Side-chain swaps in a nanobody against a LysR family regulator

The site on this target, a LysR family transcriptional regulator from Hyphomicrobiales, poses a mixed chemical problem. Its helices, strands and loops put greasy side chains next to charged and polar groups, so a binder has to cover the former without leaving the latter short of hydrogen bonds. Every structure and outcome here is a computed view of the interface, not a laboratory measurement.

Target sequence: MDAEALNTFLTVYRQRGFSNAARVLNRTQPAISHRISLLEQELGIPLFERMSTGIALSQAGRVLLPYP

Starting nanobody: QVQLVESGGGSVQAGGSLRLSCAASGNTSIIKVMGWFRQAPGKEREGVAALVTGSGKTYYADSVKGRFTVSLDNAKNTVYLQMNSLKPEDTALYYCAASLYPGRGKLGSEDSMDYWGQGTQVTVSA

The two are predicted to dock like this:
Amino acid sequence: MDAEALNTFLTVYRQRGFSNAARVLNRTQPAISHRISLLEQELGIPLFERMSTGIALSQAGRVLLPYP
Amino acid sequence: QVQLVESGGGSVQAGGSLRLSCAASGNTSIIKVMGWFRQAPGKEREGVAALVTGSGKTYYADSVKGRFTVSLDNAKNTVYLQMNSLKPEDTALYYCAASLYPGRGKLGSEDSMDYWGQGTQVTVSA
């Protein structure tokens, strides 16, 4: 996993959504969605869950968070 | 690059049926979710049904469960929405949508979808 992939993950988490992360990173939303999908394939774990209000960090995805 | 084209909309009487189609083209191998949303005049767009392309799992809004069925033809990259027992409140512009991220669980919000079709009108008269 490279640093760009991790930064994308953290940005989605911090911005609370793929569209918000796309705006911050100057990328399209599909590019963000695809990058996170590829990261999940590489790690073999789910990173986010779909909710009626958007997406949320999954329990398994917490392993990628930095400590406080 | 993914394009979505809906078809099959029209007018029917209450109790009737329609089948909507959404043909996907372009880089379709990376699509992980396909679904249907609808927007009635003066209302917010709402999720109707979704299908996860890998597992085949489907999800439905409570208002359409038992009446609508979403399905996928992998060979044609086409998702369908079979709408039975139609009611006047089903009148709306129906959108096909796709996401490149599989996620977990539910229909999701429109903000989680990556590509949208232009919509097809469904009108159900009393």

Numbering is sequential along each chain, not by an antibody scheme. Swapped residues belong to the binder, and the partners they touch belong to the target. The starting model binds mainly through CDR3, with Ile30 contributing from CDR1. Each variant is made from, and compared with, the parent sequence, meaning the best design so far.

The first variant is S99Y+L100Y+S112T. In the parent, Ser99 and Ser112 hydrogen-bond to target Arg50, and Leu100 rests against Pro30, Ser33 and His34. The variant is predicted to be a far worse binder. No reliable bound structure emerges. All three side chains grow, so crowding is plausible, but no single swap can be blamed.

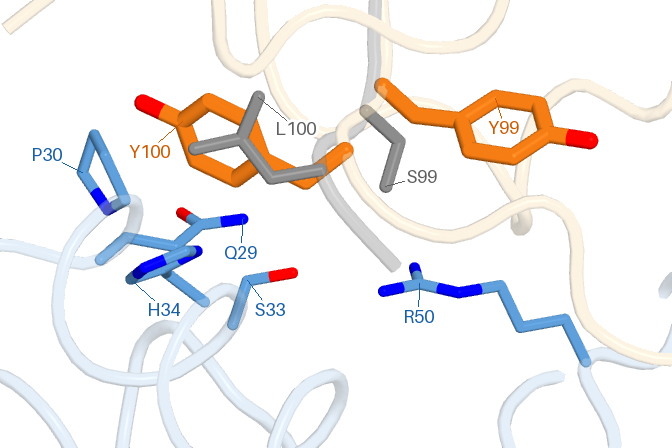
L100Y and S99Y near target Pro30, Ser33, His34 and Arg50, with old side chains gray, new ones orange and target residues blue. Throughout, dashed lines are the polar contacts of just the one model drawn; the text follows the consensus of the predictions, so the two can differ.

L100D+D114S changes the same leucine along with Asp114, which hydrogen-bonds to target Gln29 and Ser33 and touches Pro30. The pair greatly hurts predicted binding, and the model cannot place the binder with confidence. Aspartate probably makes a poor substitute in a greasy contact, while serine may be too short to reach both polar partners.

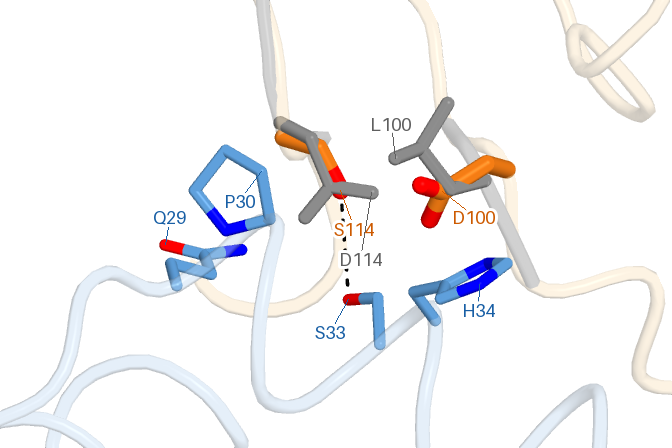
L100D and D114S beside target Gln29, Pro30, Ser33 and His34.

I30S+M113D replaces Ile30, which lies against target His34, and Met113, whose backbone bonds to Gln29. Under these swaps, predicted binding is far worse, with no dependable pose. Both remove hydrophobic bulk, which may support the interface or the loop's own shape.

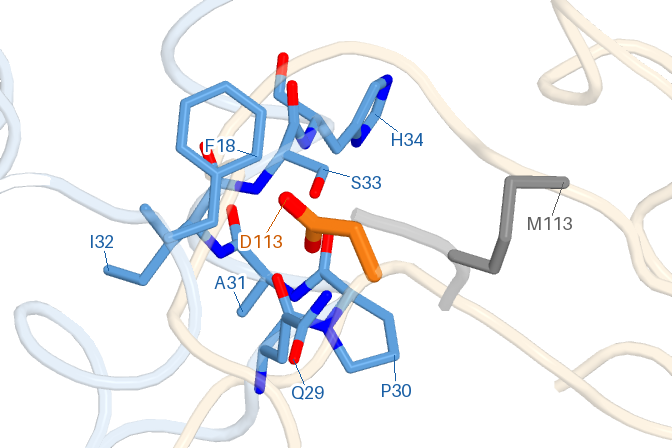
M113D, overlaid on the parent's pose, near target Gln29, Pro30 and Ser33.

R104Y+K106W alters Arg104, which touches target Pro46 and Glu49 and pairs backbones with Arg50, and Lys106, which only grazes Arg50. The variant is predicted to bind about as well as the parent, which is retained. Both aromatic residues pair backbones with Arg50, while the packing at 104 and the bond from binder Pro102 to Arg50 disappear. This stretch appears to bind largely through its main chain, which would explain the tolerance.

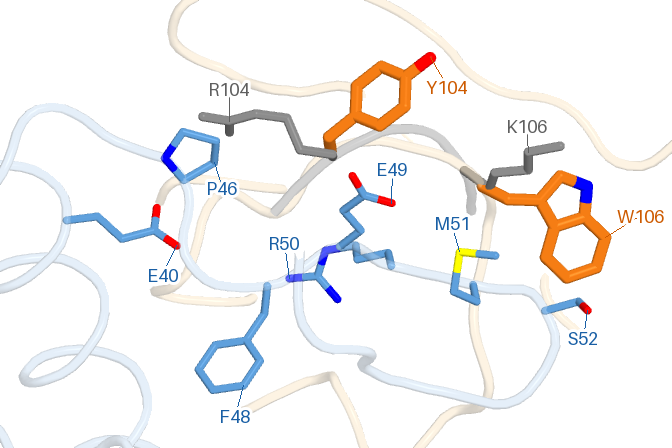
R104Y and K106W along target Pro46, Glu49 and Arg50.

P102Q+S112G changes two residues whose backbones bond to target Arg50, with Ser112 also using its hydroxyl. The swaps help predicted binding, and the variant becomes the parent. Both backbone bonds persist, so the hydroxyl seems dispensable. Binder Leu100 gains a backbone bond to target Ser37, and binder Arg104 a salt bridge to Glu49. Removing proline's constraint or adding glycine's flexibility may let the loop settle more closely.

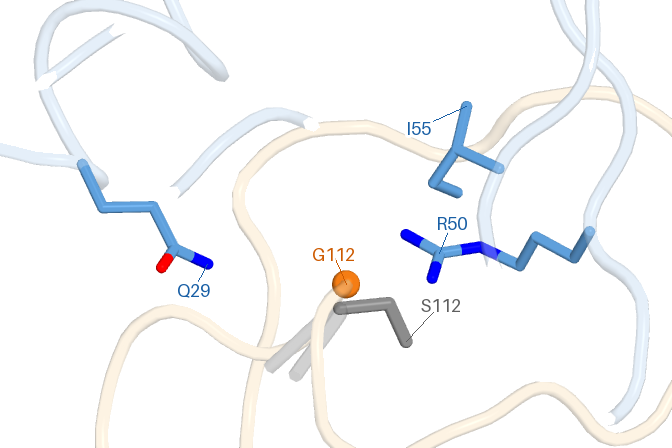
S112G near target Gln29, Arg50 and Ile55.

I30N+Y115M replaces the isoleucine on target His34 and the tyrosine that packs against target Pro30. Predicted binding is far worse under this pair, and no convincing complex forms. Aromatic rings stack well on proline, so methionine may be an inadequate replacement, although the polar asparagine could equally be responsible.

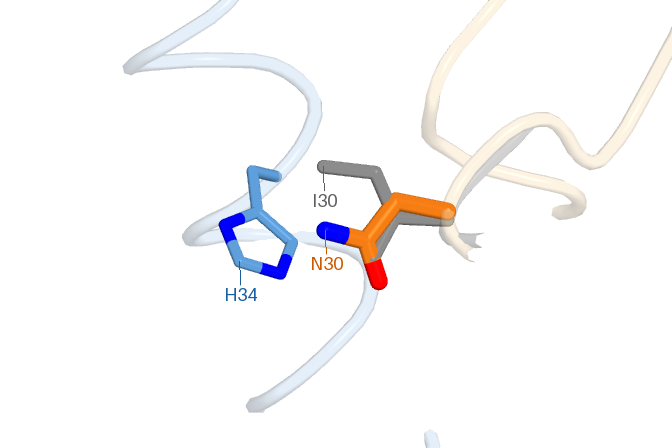
I30N, overlaid on the parent's pose, beside target His34.

In R104T+S109N, the outgoing arginine touches target Pro46, forms the salt bridge to Glu49 and pairs backbones with Phe48 and Arg50. The outgoing serine pairs backbones with Met51. This variant is predicted to be a better binder and is carried forward. Thr104 gives up Glu49 but keeps the Pro46 contact and backbone pairing, and its hydroxyl reaches the Phe48 backbone. Asn109 bonds to the backbone of Ser52 and Thr53, and binder Lys106 now pairs with Arg50. Short polar side chains that satisfy exposed main chain seem to outweigh the salt bridge.

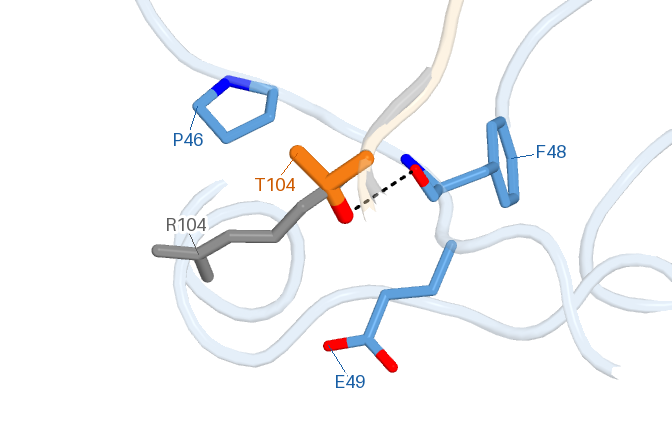
R104T beside target Pro46, Phe48 and Glu49.

S99G+L100R+K106Q changes the serine bonded to target Arg50, the leucine on Pro30, Ser33 and His34, and the lysine paired with the Arg50 backbone. The combination severely hurts predicted binding and leaves the pose uncertain. Loss of the hydroxyl and a charge in place of leucine are both plausible causes.

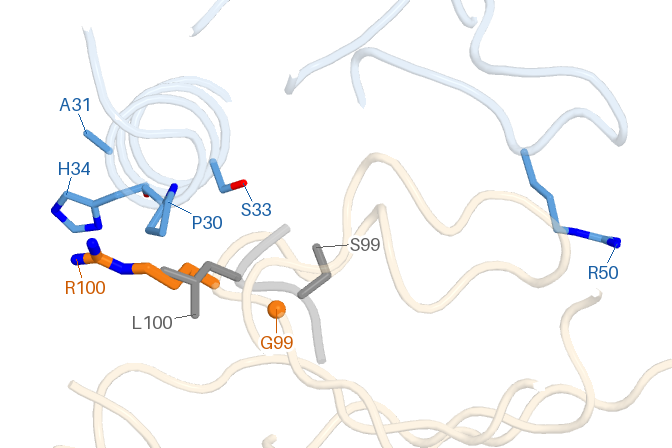
L100R and S99G near target Pro30, Ser33, His34 and Arg50.

S55N+K106G+M113Y involves Ser55 in CDR2, which has no steady target contact, and Lys106 and Met113, whose backbones bond to Arg50 and Gln29 respectively. With these swaps, predicted binding is better, and all three enter the parent sequence. The backbone bonds remain, Asn55 still has no steady partner, and binder Asp111 gains a bond to the backbone of target Ser19. The swapped residues' contacts do not explain the gain, which may come from loop shape.

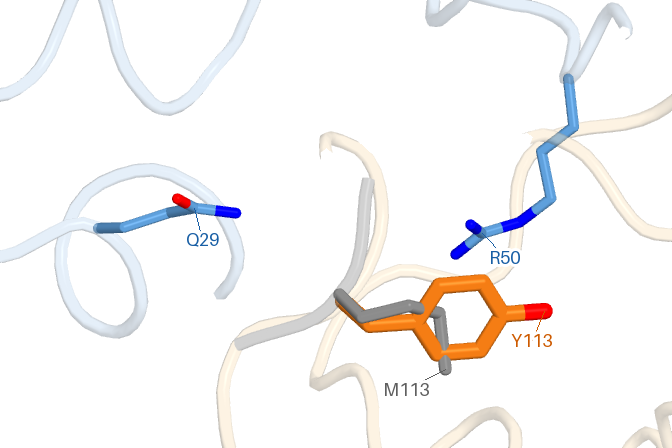
M113Y near target Gln29 and Arg50.

S99E+Y115W replaces the serine bonded to target Arg50 and the tyrosine on target Pro30. The variant is expected to be a far worse binder, and it has no trustworthy pose. Glutamate could in principle pair with arginine, but either larger side chain may exceed the available space.

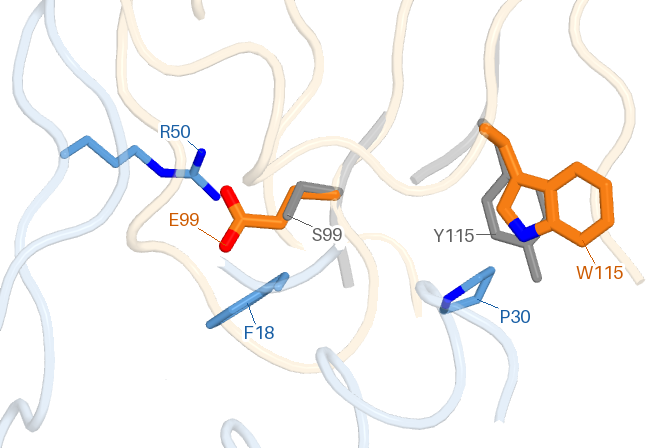
S99E and Y115W, overlaid on the parent's pose, near target Phe18, Pro30 and Arg50.

G106Q+Y113L revisits two residues that bond through their backbones to target Arg50 and Gln29. The pair hurts predicted binding, although both bonds survive. The contacts offer no explanation, but glycine at 106, tyrosine at 113 or both may favor the bound shape of the loop.

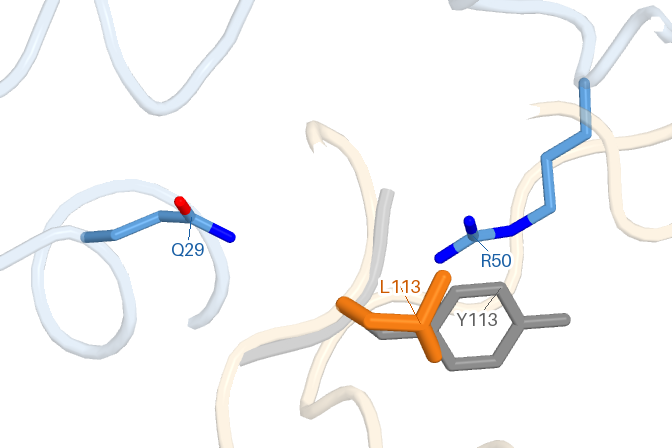
Y113L near target Gln29 and Arg50.

Y101K+Y115F changes the tyrosine on target Pro30 together with Tyr101. The latter packs among target Phe18, Ser33, Ile36, Ser37, Glu40 and Phe48, and hydrogen-bonds to Glu40, the Phe48 backbone and, through its own backbone, Arg50. Under this pair, predicted binding is far worse, and no bound arrangement is well supported. Lysine is the likelier cause, since it cannot fill a largely hydrophobic pocket as a ring does, whereas phenylalanine at 115 loses only a hydroxyl.

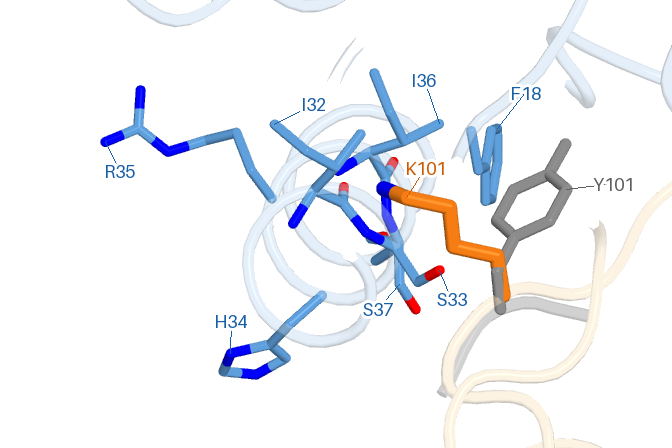
Y101K, overlaid on the parent's pose, near target Phe18, Ser33, Ile36 and Ser37.

S99D+T104V replaces the serine bonded to target Arg50 and the threonine that touches Pro46 and pairs backbones with Phe48 and Arg50. The variant is predicted to bind far worse, without a reliable pose. Valine keeps threonine's shape, and position 104 has already accepted very different residues. Suspicion therefore falls on Asp99, despite a charge that complements arginine.

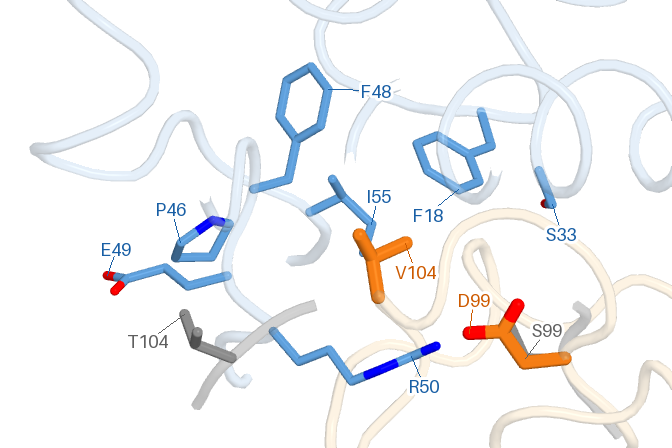
T104V and S99D, overlaid on the parent's pose, near target Pro46, Phe48 and Arg50.

G108F+D111T alters Gly108, which only skims target Arg50, Met51 and Ser52, and Asp111, which touches Gly17, bonds to the backbone of Phe18 and Ser19, and reaches Gln29 through its own backbone. The swaps greatly hurt predicted binding. Phe108 finds no steady partner, and Thr111 keeps only the Gln29 bond. Binder Gly106 loses Arg50, while Asn109 shifts from Thr53 to Met51 and Gly54. A carboxylate suits the free backbone amides at the start of a helix, and threonine probably cannot replace it there, though the new ring may also displace the loop.

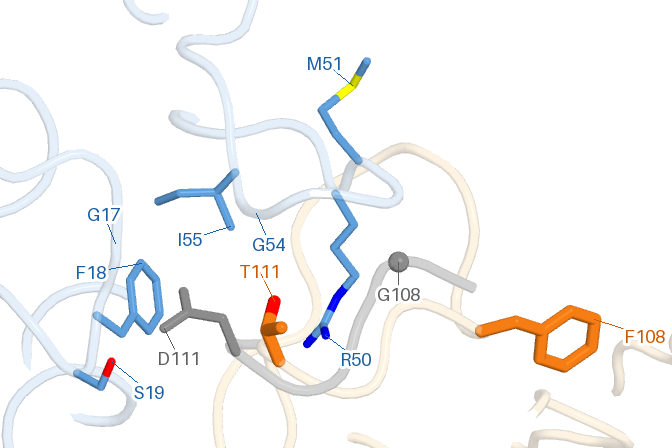
D111T and G108F near target Gly17, Phe18, Ser19, Arg50 and Met51.

G108N+D114G changes the same lightly engaged glycine and the aspartate that bonds to target Gln29 and Ser33 and packs against Gln29 and Pro30. Predicted binding is far worse under these swaps. Asn108 touches Ser52 and binder Asp111 adds contacts with Phe18 and Ser19, but Gly114 has only a backbone bond to Gln29. Binder Leu100, Asn109 and Tyr113 lose their contacts with Ser33, Thr53 and Gln29 respectively. Removing the carboxylate probably loosens the loop, although a need for glycine at 108 also fits.

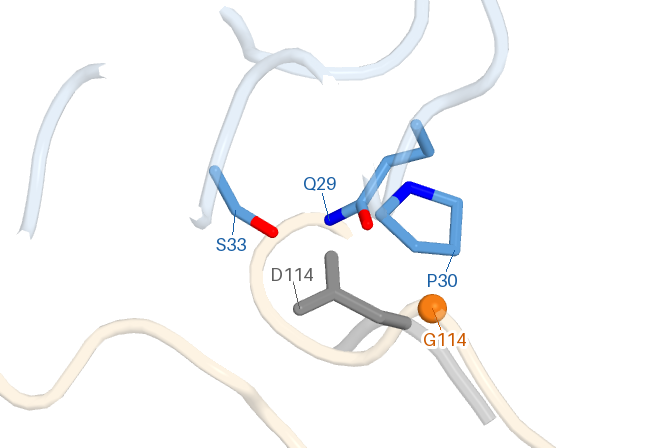
D114G beside target Gln29, Pro30 and Ser33.

I30W+G112E replaces the isoleucine on target His34 and the glycine whose backbone bonds to Arg50. The variant is predicted to be a far worse binder and cannot be placed confidently. Both swaps add considerable bulk, and position 112 has fared well only with glycine or serine, so a clash is plausible.

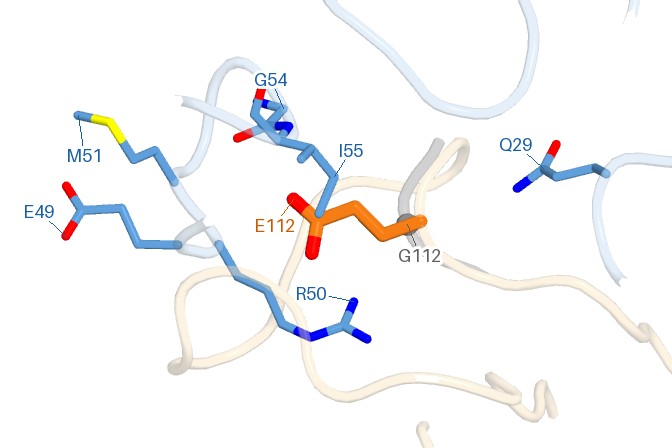
G112E, overlaid on the parent's pose, near target Gln29, Arg50 and Ile55.

The best design overall carries S55N+P102Q+R104T+K106G+S109N+S112G+M113Y. It is predicted to bind far better than the starting nanobody, with a confidently modelled interface.

Final sequence: QVQLVESGGGSVQAGGSLRLSCAASGNTSIIKVMGWFRQAPGKEREGVAALVTGNGKTYYADSVKGRFTVSLDNAKNTVYLQMNSLKPEDTALYYCAASLYQGTGGLGNEDGYDYWGQGTQVTVSA

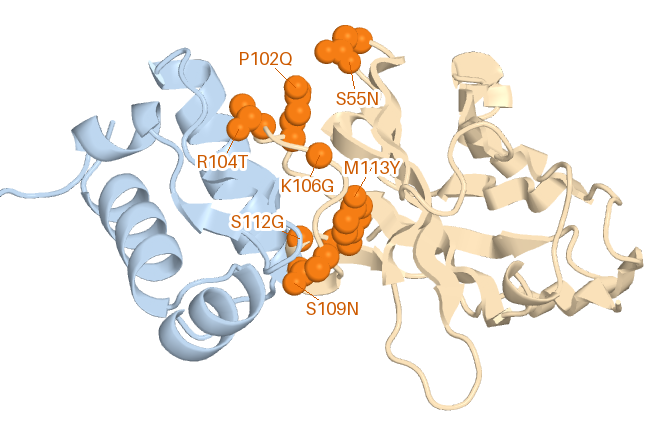
The final complex, with the target pale blue, the binder pale orange and side chains that differ from the start shown as orange spheres.

The predictions favor a CDR3 that seats Tyr101 in the pocket around target Phe18, Ile36 and Phe48, with its hydroxyl near Glu40, and that offers target Arg50 the hydroxyl of Ser99 and the backbone of residues 101, 102, 104, 106 and 112. Binder Ile30, Leu100 and Tyr115 supply aliphatic and aromatic cover for the helix bearing Pro30 and His34. Carboxylates suit position 111, against the Phe18 and Ser19 backbone, and position 114, against Gln29 and Ser33. Elsewhere, the favored loop has glutamine at 102, short polar residues at 104 and 109, glycine at 106, 108 and 112, and tyrosine at 113.

The predictions disfavor charge at 100 or 101, replacement of either interface aspartate, and added bulk at 99, 108 or 112, including acids placed at 99 or 112 beside Arg50. Because every variant combines swaps, these preferences are inferences and not isolated effects of single residues.